# Swapping side chains in a minibinder for a CopG family protein

The surface covered by the binder was a patch of helices and adjoining loops, where hydrophobic and aromatic side chains lay among polar ones. It belonged to a ribbon-helix-helix protein of the CopG family, from the DPANN group.

Target sequence: MTVTVGARIPDQLLKDVEYLAKENHTDKSKVIRELLVDAVKARMVDNALEKYAKHEVSLGRAAELANMPLSDFMIVAAQSKKVMHVSLESLETDMKAAK

Starting binder sequence: SFIEELKEEALRLLEEGLEVVKNSSIDEELKEALINLLNFQISDVKYSADSGKSEDEIIELLKDAKLMAEIIIENYKNEQ

Backbone model:
């Protein structure tokens, strides 16, 4: 089942979409649809990583939120700067609370 | 207790995962990233009782840590 939605976009973005459609021998609708799918997937992953880094969800739960197998999500999490930066802050806070 | 035994098993597996990754032949950037993730999980497991989490949340955290460690061991044990 597919739906139609409308959005106003900058003229330069439309020109870029038209260029990509021509380069890929396809149409604007397909380019937009594929790019939107990719961007939404990326945002879902980013949101799951943020919740995991804040200790709001387990790693397994974060993988579910991102709609990814745990084995894939753990590599994404390992390579994420969000987890690395927050892990140092979380350790310092936990040590302070334990005092 | 059951939670303490699960915690000890999770920590044992996480430490084994660390050794497997450290001894692996994988890319050094990925190796460092996995070590950091494993250390993040070790911290979560060690401090789970002081986190304000319910027993069910602690059990979920410990089982997920254990599963993650098992996946890492299986995936990288043969990368030597």
């Amino acid at each position: 089942m597919t739906v139609t939605v409308g959005a106003r976009i900058p003229d330069q973005l439309l020109k870029d979409v038209e260029y990509l459609a021509k380069e890929n021998h396809t149409d604007k609708s397909k380019v937009i649809r594929e790019l939107l799918v990719d961007a939404v997937k990326a945002r879902m992953v980013d949101n799951a990583l943020e919740k995991y880094a804040k200790h709001e969800v387990s790693l397994g739960r974060a993988a579910e939120l991102a709609n990814m197998p745990l084995s894939d999500f753990m590599i994404v999490a390992a390579q994420s700067k969000k987890v690395m930066h927050v892990s140092l802050e979380s350790l310092e806070t936990d040590m302070k609370a334990a005092k | 207790s059951f939670i303490e035994e699960l915690k000890e098993e999770a920590l044992r597996l996480l430490e084994e995962g660390l050794e497997v990754v450290k001894n692996s032949s994988i890319d050094e950037e990925l190796k460092e990233a996995l070590i950091n993730l494993l250390n993040f999980q070790i911290s979560d497991v060690k401090y789970s009782a002081d986190s304000g989490k319910s027993e069910d949340e602690i059990i979920e955290l410990l089982k997920d840590a254990k599963l993650m460690a098992e996946i890492i061991i299986e995936n990288y044990k043969n990368e030597q």

The 80-residue starting binder had no reliable placement on the target. All structures and outcomes here were computed rather than measured, so read every effect on binding as a prediction.

## Design 1: D64M

Methionine replaced Asp64 in the binder's third helix, a residue with no assignable contacts. Predicted affinity fell, and the starting sequence was kept. The new design also lacked a reliable placement, so contacts could not explain the drop.

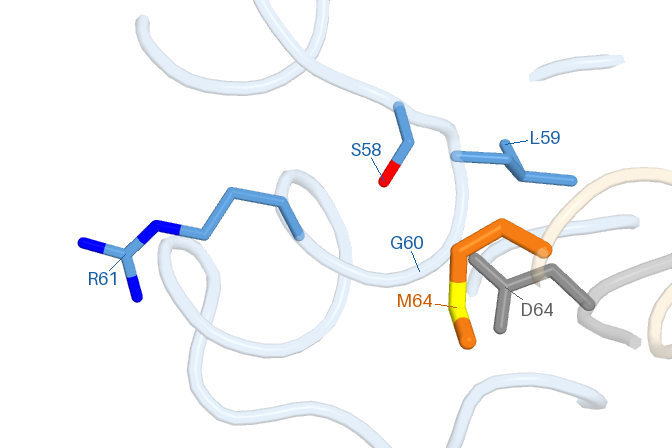
D64M near target Ser58, Leu59, Gly60 and Arg61, with the old side chain gray, the new one orange and target residues blue. The close-ups each come from a single predicted structure, whose polar contacts are dashed; the text goes by what most predictions agree on, which may be fewer bonds.

## Design 2: D64S and N75R

Binder Asp64 became serine and Asn75, further along the third helix, became arginine. Neither had defined partners before. The pair was predicted to be highly advantageous and became the best design so far.

The binder now settled into place, with Ser64 hydrogen bonding to the backbone of target Gly60 and Arg75 grazing target Ser71 and Ile75. A small, neutral hydroxyl may suit that backbone better than a carboxylate, although the swaps were not tested separately.

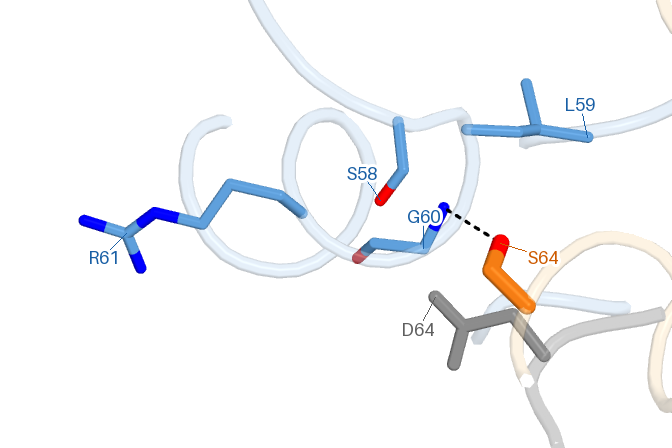
D64S beside target Ser58, Leu59, Gly60 and Arg61.

## Design 3: L61F and S64G

In the third helix, Leu61, which brushed target Ser58, became phenylalanine, while Ser64, bonded to target Gly60, became glycine. Predicted affinity fell sharply, and both swaps were dropped. The binder's placement became uncertain. Glycine lacks the hydroxyl and tends to weaken helices, but the bulky ring could also have been responsible.

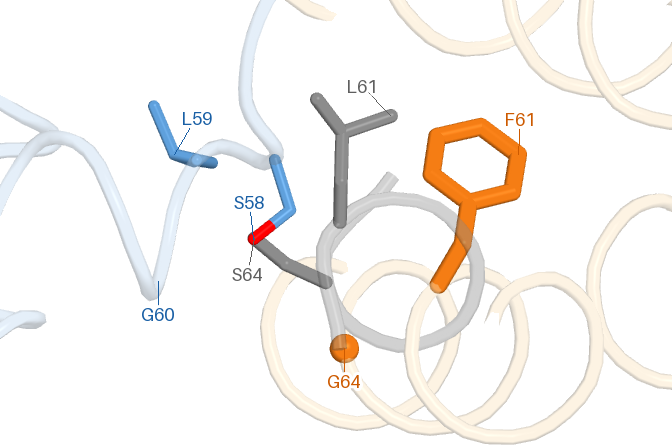
S64G and L61F with target Ser58, Leu59 and Gly60.

## Design 4: N39G and K46R

Asn39 and Lys46, second-helix residues without persistent target contacts, became glycine and arginine. The swaps were predicted to be tolerated but were not kept. Neither new residue engaged the target steadily, which probably explains why little changed.

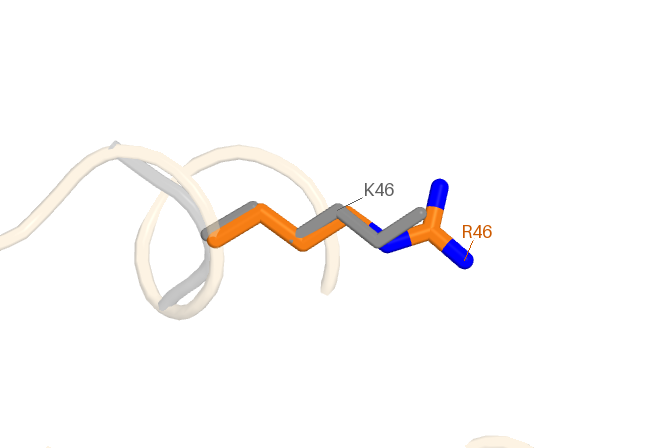
K46R, with the old binder laid onto the new pose and no target residue near enough to draw.

## Design 5: F40Y

Tyrosine replaced second-helix Phe40, which rested against target Tyr52, Ala53, His55, Val83 and Met84. Predicted affinity held level, so design 2 stayed.

Tyr40 hydrogen bonded to the target's His55 and Tyr52 backbone and also touched its Val86 and Ser87, while binder Leu30 reached target Ile75. The new bonds may only have repaid the cost of taking a hydroxyl out of water.

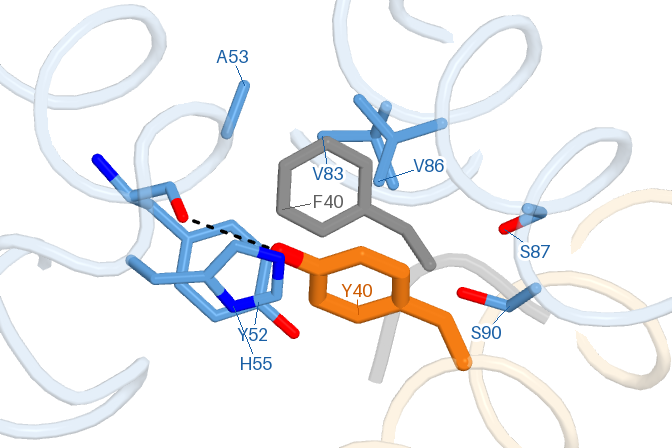
F40Y among target Tyr52, Ala53, His55, Val83, Val86 and Ser87.

## Design 6: M68F

Met68, on the third helix, lay against target Leu59 and Met74 and was swapped for phenylalanine. Predicted affinity rose, making this the best design so far.

Phe68 kept both partners, and binder Leu37 gained contact with target Ala77. A broad, rigid ring probably filled this hydrophobic patch better than flexible methionine and gave up less freedom on binding.

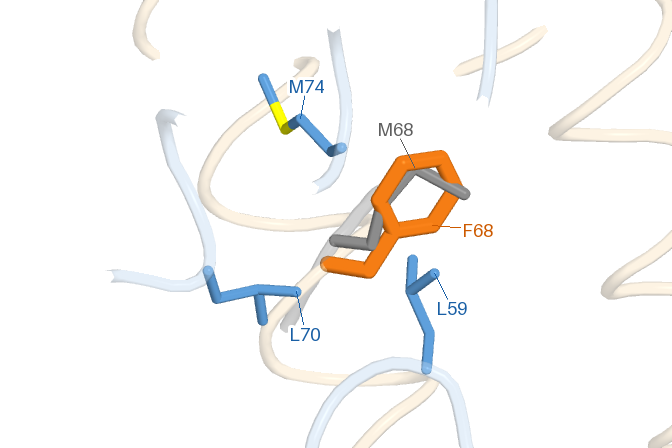
M68F beside target Leu59, Leu70 and Met74.

## Design 7: F40Y and D44E

Binder Phe40, touching target Tyr52, Ala53, His55 and Val83, again became tyrosine. One turn along, Asp44, hydrogen bonded to target His55, became glutamate. With predicted affinity essentially unchanged, neither swap was retained.

Tyr40 bonded to target His55, but Glu44 only skimmed that residue and Tyr52. Binder Leu37 and Leu61 lost contact with target Ala77 and Ser58, respectively. Gains and losses may have cancelled.

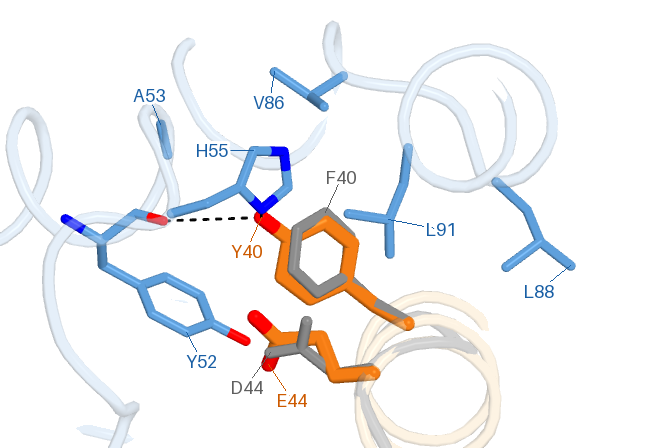
F40Y and D44E near target Tyr52, Ala53 and His55, with the old binder laid onto the new pose.

## Design 8: F40Y and Q41E

The same swap at Phe40 was paired with glutamate in place of neighboring Gln41, which hydrogen bonded to target Tyr52 and touched Leu59. This combination was predicted to be advantageous, and both swaps entered the best design so far.

Tyr40 bonded to target His55 and the backbones of Tyr52 and Ala53. Glu41 kept glutamine's contacts and added packing against target Tyr52, while binder Leu30 met target Ile75. A carboxylate may accept tyrosine's hydrogen bond more strongly than an amide does.

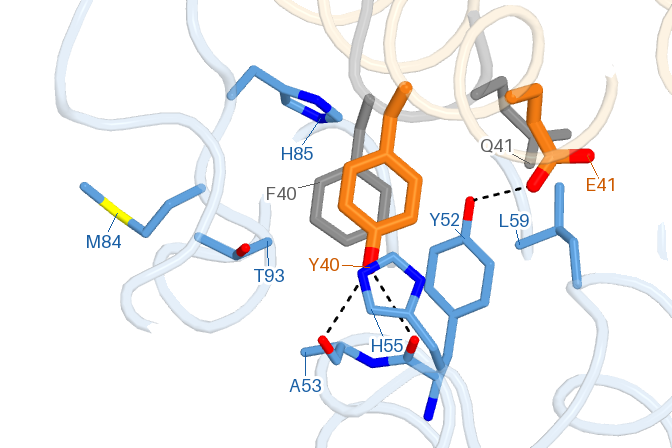
F40Y and Q41E with target Tyr52, Ala53, His55 and Leu59.

## Design 9: N36Q and S64L

Second-helix Asn36, which met target His85 through packing and a backbone hydrogen bond, became glutamine. Binder Ser64, the partner of target Gly60, became leucine. The pair was predicted to be severely damaging and was discarded. No dependable placement remained. Leucine cannot supply serine's side-chain bond and may have crowded the target backbone, though glutamine could have contributed.

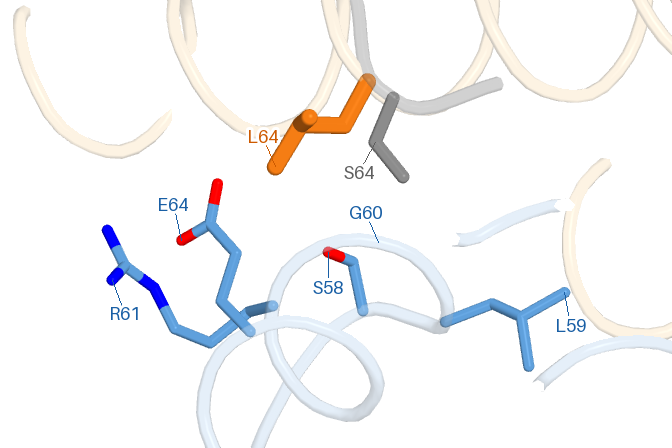
S64L near target Ser58, Leu59, Gly60 and Arg61.

## Design 10: Y40H and S64D

Histidine replaced binder Tyr40, which bonded to target Tyr52, Ala53 and His55, and aspartate replaced Ser64 opposite target Gly60. A steep fall in predicted affinity left design 8 in place.

His40 kept the ring's packing partners but bonded only to target Tyr52. Asp64 bonded to target Ser58 instead of Gly60, and binder Glu60 and Leu61 lost their hold on Ser58. Disruption at either site could explain the fall.

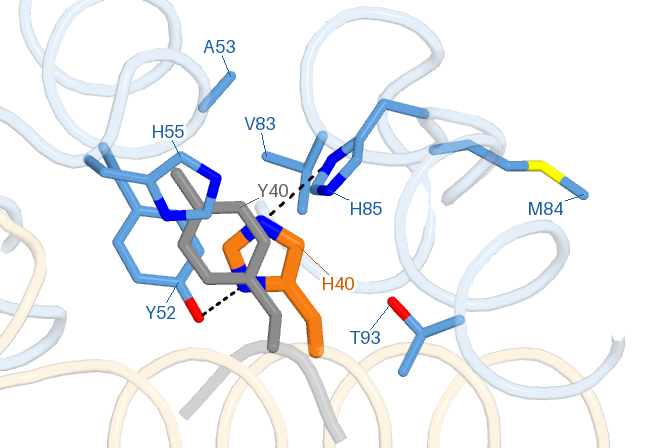
Y40H among target Tyr52, Ala53, His55 and Val83.

## Design 11: L34E and E60R

Second-helix Leu34, lightly touching target Ile75 and Ala78, became glutamate. Third-helix Glu60, hydrogen bonded to target Ser58, became arginine. Predicted affinity fell heavily, and the swaps were set aside.

The binder could no longer be placed reliably. A charge beside hydrophobic residues may have been costly, as may a positive side chain near target Arg61.

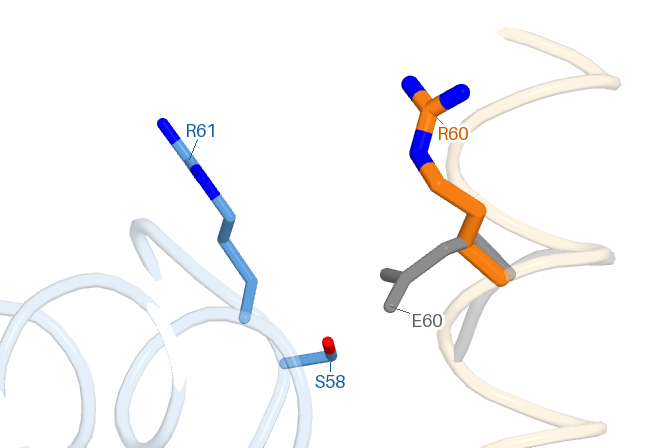
E60R with target Ser58 and Arg61.

## Design 12: L37M and S64D

Methionine replaced second-helix Leu37, which nestled among target Tyr52, Met74, Ala77, Ala78 and His85. Binder Ser64, bonded to target Gly60, again became aspartate. Predicted to be very damaging, the pair was not kept.

The binder shifted. Met37 traded target His85 for Leu59, Asp64 touched target Gly60 without bonding, and Tyr40 lost its bonds to the target backbone. Binder Glu60 also approached the like-charged target Glu64. Either swap might have driven this apparently poorer fit.

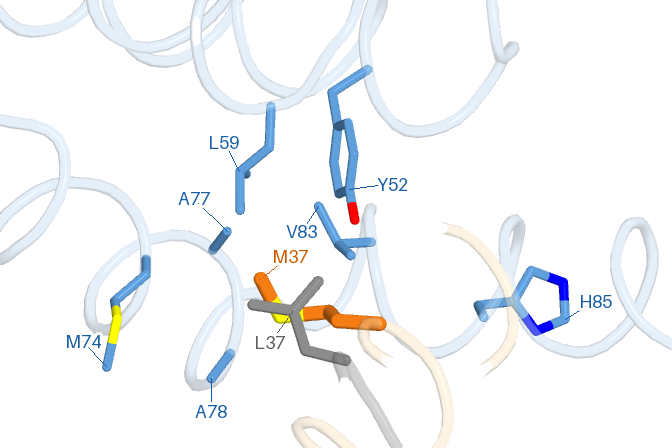
L37M among target Tyr52, Leu59, Met74, Ala77, Ala78 and His85.

## Design 13: N36S

Binder Asn36, which lay against target His85 and made a backbone hydrogen bond with it, was shortened to serine. The swap was predicted to be tolerated, though it was not adopted. Ser36 merely brushed target Met84, suggesting that the earlier contacts were dispensable.

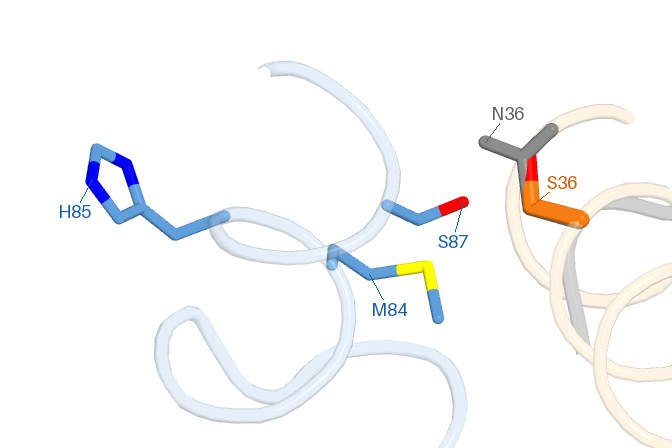
N36S beside target Met84, His85 and Ser87.

## Design 14: Y40F

Binder Tyr40, bonded to target Tyr52, Ala53 and His55, reverted to phenylalanine. Predicted affinity hardly moved, and tyrosine stayed.

Phe40 touched those residues and target Val83 without hydrogen bonds, while binder Leu30 left target Ile75. The ring therefore seemed to matter more than the hydroxyl, pointing to Q41E as the likelier source of the gain in design 8.

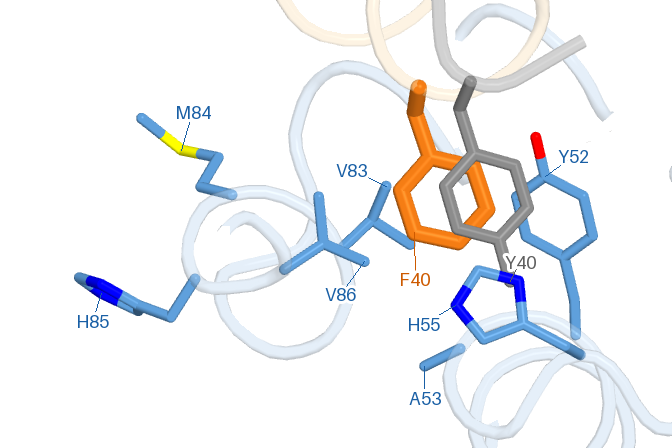
Y40F with target Tyr52, Ala53, His55 and Val83.

## Design 15: Y40F and L61A

That reversion was repeated with alanine replacing binder Leu61, which leaned on target Ser58. Together they were predicted to be tolerated, and design 8 remained.

Phe40 packed as before, while Ala61 scarcely reached target Ser58. Binder Asn36 gained bonds to the backbones of target Val83 and His85, perhaps offsetting packing lost here and at binder Leu30 and Glu41.

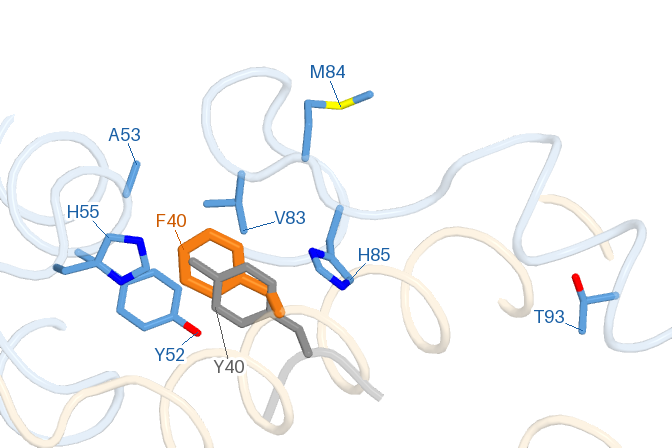
Y40F near target Tyr52, His55, Val83 and His85.

## Design 16: L37S and S64A

Binder Leu37, seated among target Tyr52, Met74 and their neighbors, became serine, and Ser64, bonded to target Gly60, became alanine. Predicted affinity fell far below that of the best design so far, which was retained. The placement became unreliable, plausibly because hydrophobic bulk and a hydrogen-bonding group were removed together.

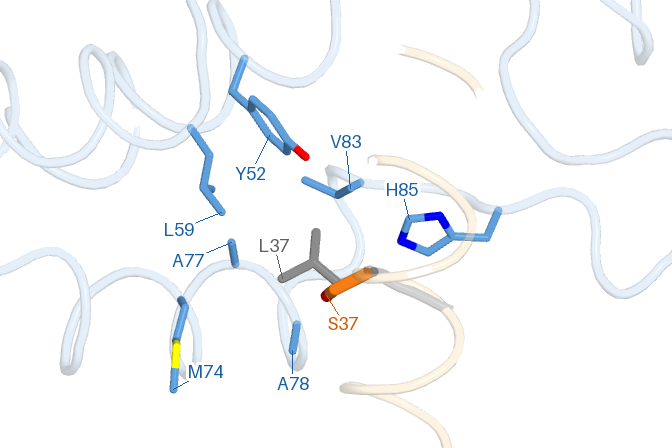
L37S near target Tyr52, Met74, Ala77 and Ala78, with the variant laid onto the earlier design's pose.

## Design 17: E15K and Y40F

First-helix Glu15, with no lasting target contact, became lysine, and Tyr40, facing target Tyr52 and His55, again became phenylalanine. There was no clear change in predicted affinity, and neither swap was carried forward.

Lys15 found no steady partner, while Phe40 kept its usual contacts and added target Val86 and Ser87. The charge reversal probably lay too far from the interface to matter.

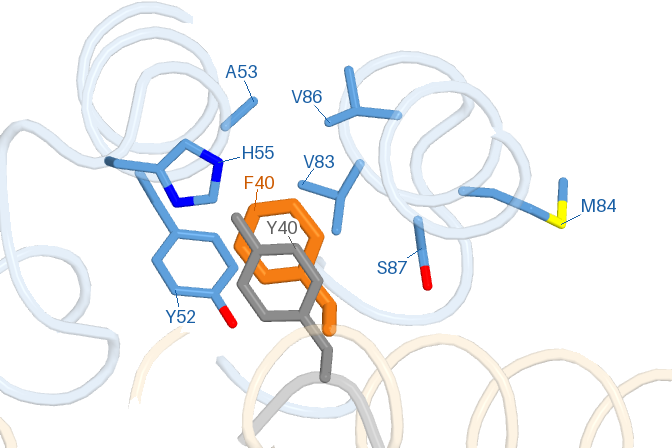
Y40F among target Tyr52, His55, Val83, Val86 and Ser87.

## Design 18: L34F and E41I

Phenylalanine replaced binder Leu34, which grazed target Ile75 and Ala78. Isoleucine replaced Glu41, which bonded to target Tyr52 and touched Leu59. The swaps were predicted to be strongly damaging and were dropped.

Phe34 pressed against target Met74, Ile75 and Ala78, but Ile41 made only glancing contacts, and binder Leu37 lost target Met74. Neither Ile41 nor Tyr40 bonded to target Tyr52. These losses apparently outweighed the added packing.

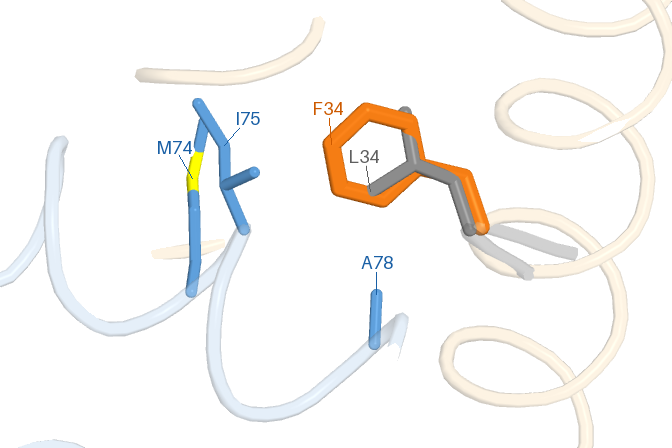
L34F beside target Met74, Ile75 and Ala78.

## Design 19: E41I and Y76L

Binder Glu41, the partner of target Tyr52, again became isoleucine. Third-helix Tyr76, just reaching target Met74 and Ile75, became leucine. Predicted affinity fell greatly, and the pair was rejected. No trustworthy placement emerged. Both E41I designs fared poorly, consistent with a need for a hydrogen-bonding side chain there, but neither isolated that swap.

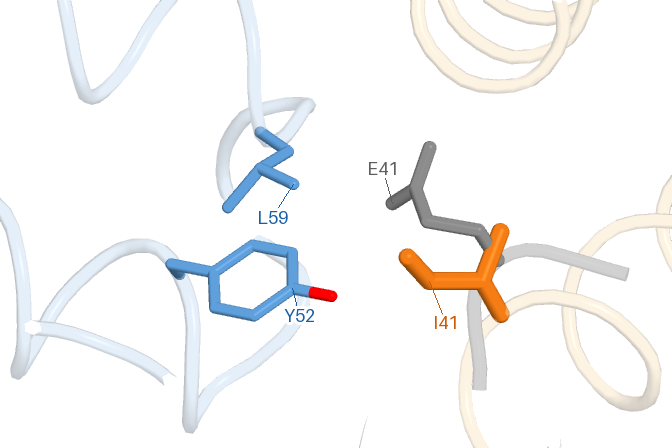
E41I with target Tyr52 and Leu59.

## The final design

Design 8 was the best overall, carrying F40Y, Q41E, D64S, M68F and N75R. Its predicted affinity was far above that of the start, and its interface was modelled with confidence.

Final sequence: SFIEELKEEALRLLEEGLEVVKNSSIDEELKEALINLLNYEISDVKYSADSGKSEDEIIELLKSAKLFAEIIIERYKNEQ

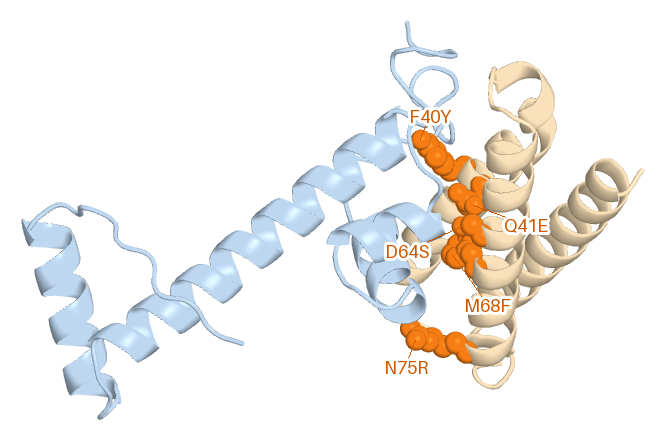
The whole final complex, with the target pale blue, the binder pale orange and side chains that differ from the start as orange spheres.

## What this target wants from a binder

The predictions favored a hydrophobic core on the binder's second and third helices. Leu37 and Phe68 covered the patch around target Leu59, Met74 and Ala78, supported by binder Leu67, Ile71 and Ile72. At position 68, phenylalanine was preferred to methionine.

Around that core, they favored serine at binder position 64, facing the backbone of target Gly60, and glutamate at 41, facing target Tyr52. Either phenylalanine or tyrosine served at 40. Binder Asp44, Glu60 and Arg75 added hydrogen bonds to target His55, Ser58 and the Ser71 backbone, respectively, though their separate value was untested. Binder positions 15, 36, 39 and 46 each accepted a change.

The predictions argued most consistently against replacing binder Ser64. They also disfavored replacing Leu37, putting isoleucine at 41, adding charge or bulk at 34, and reversing the charge at 60. Each of those large losses came from a pair of swaps, so the blame on any single one remains an inference.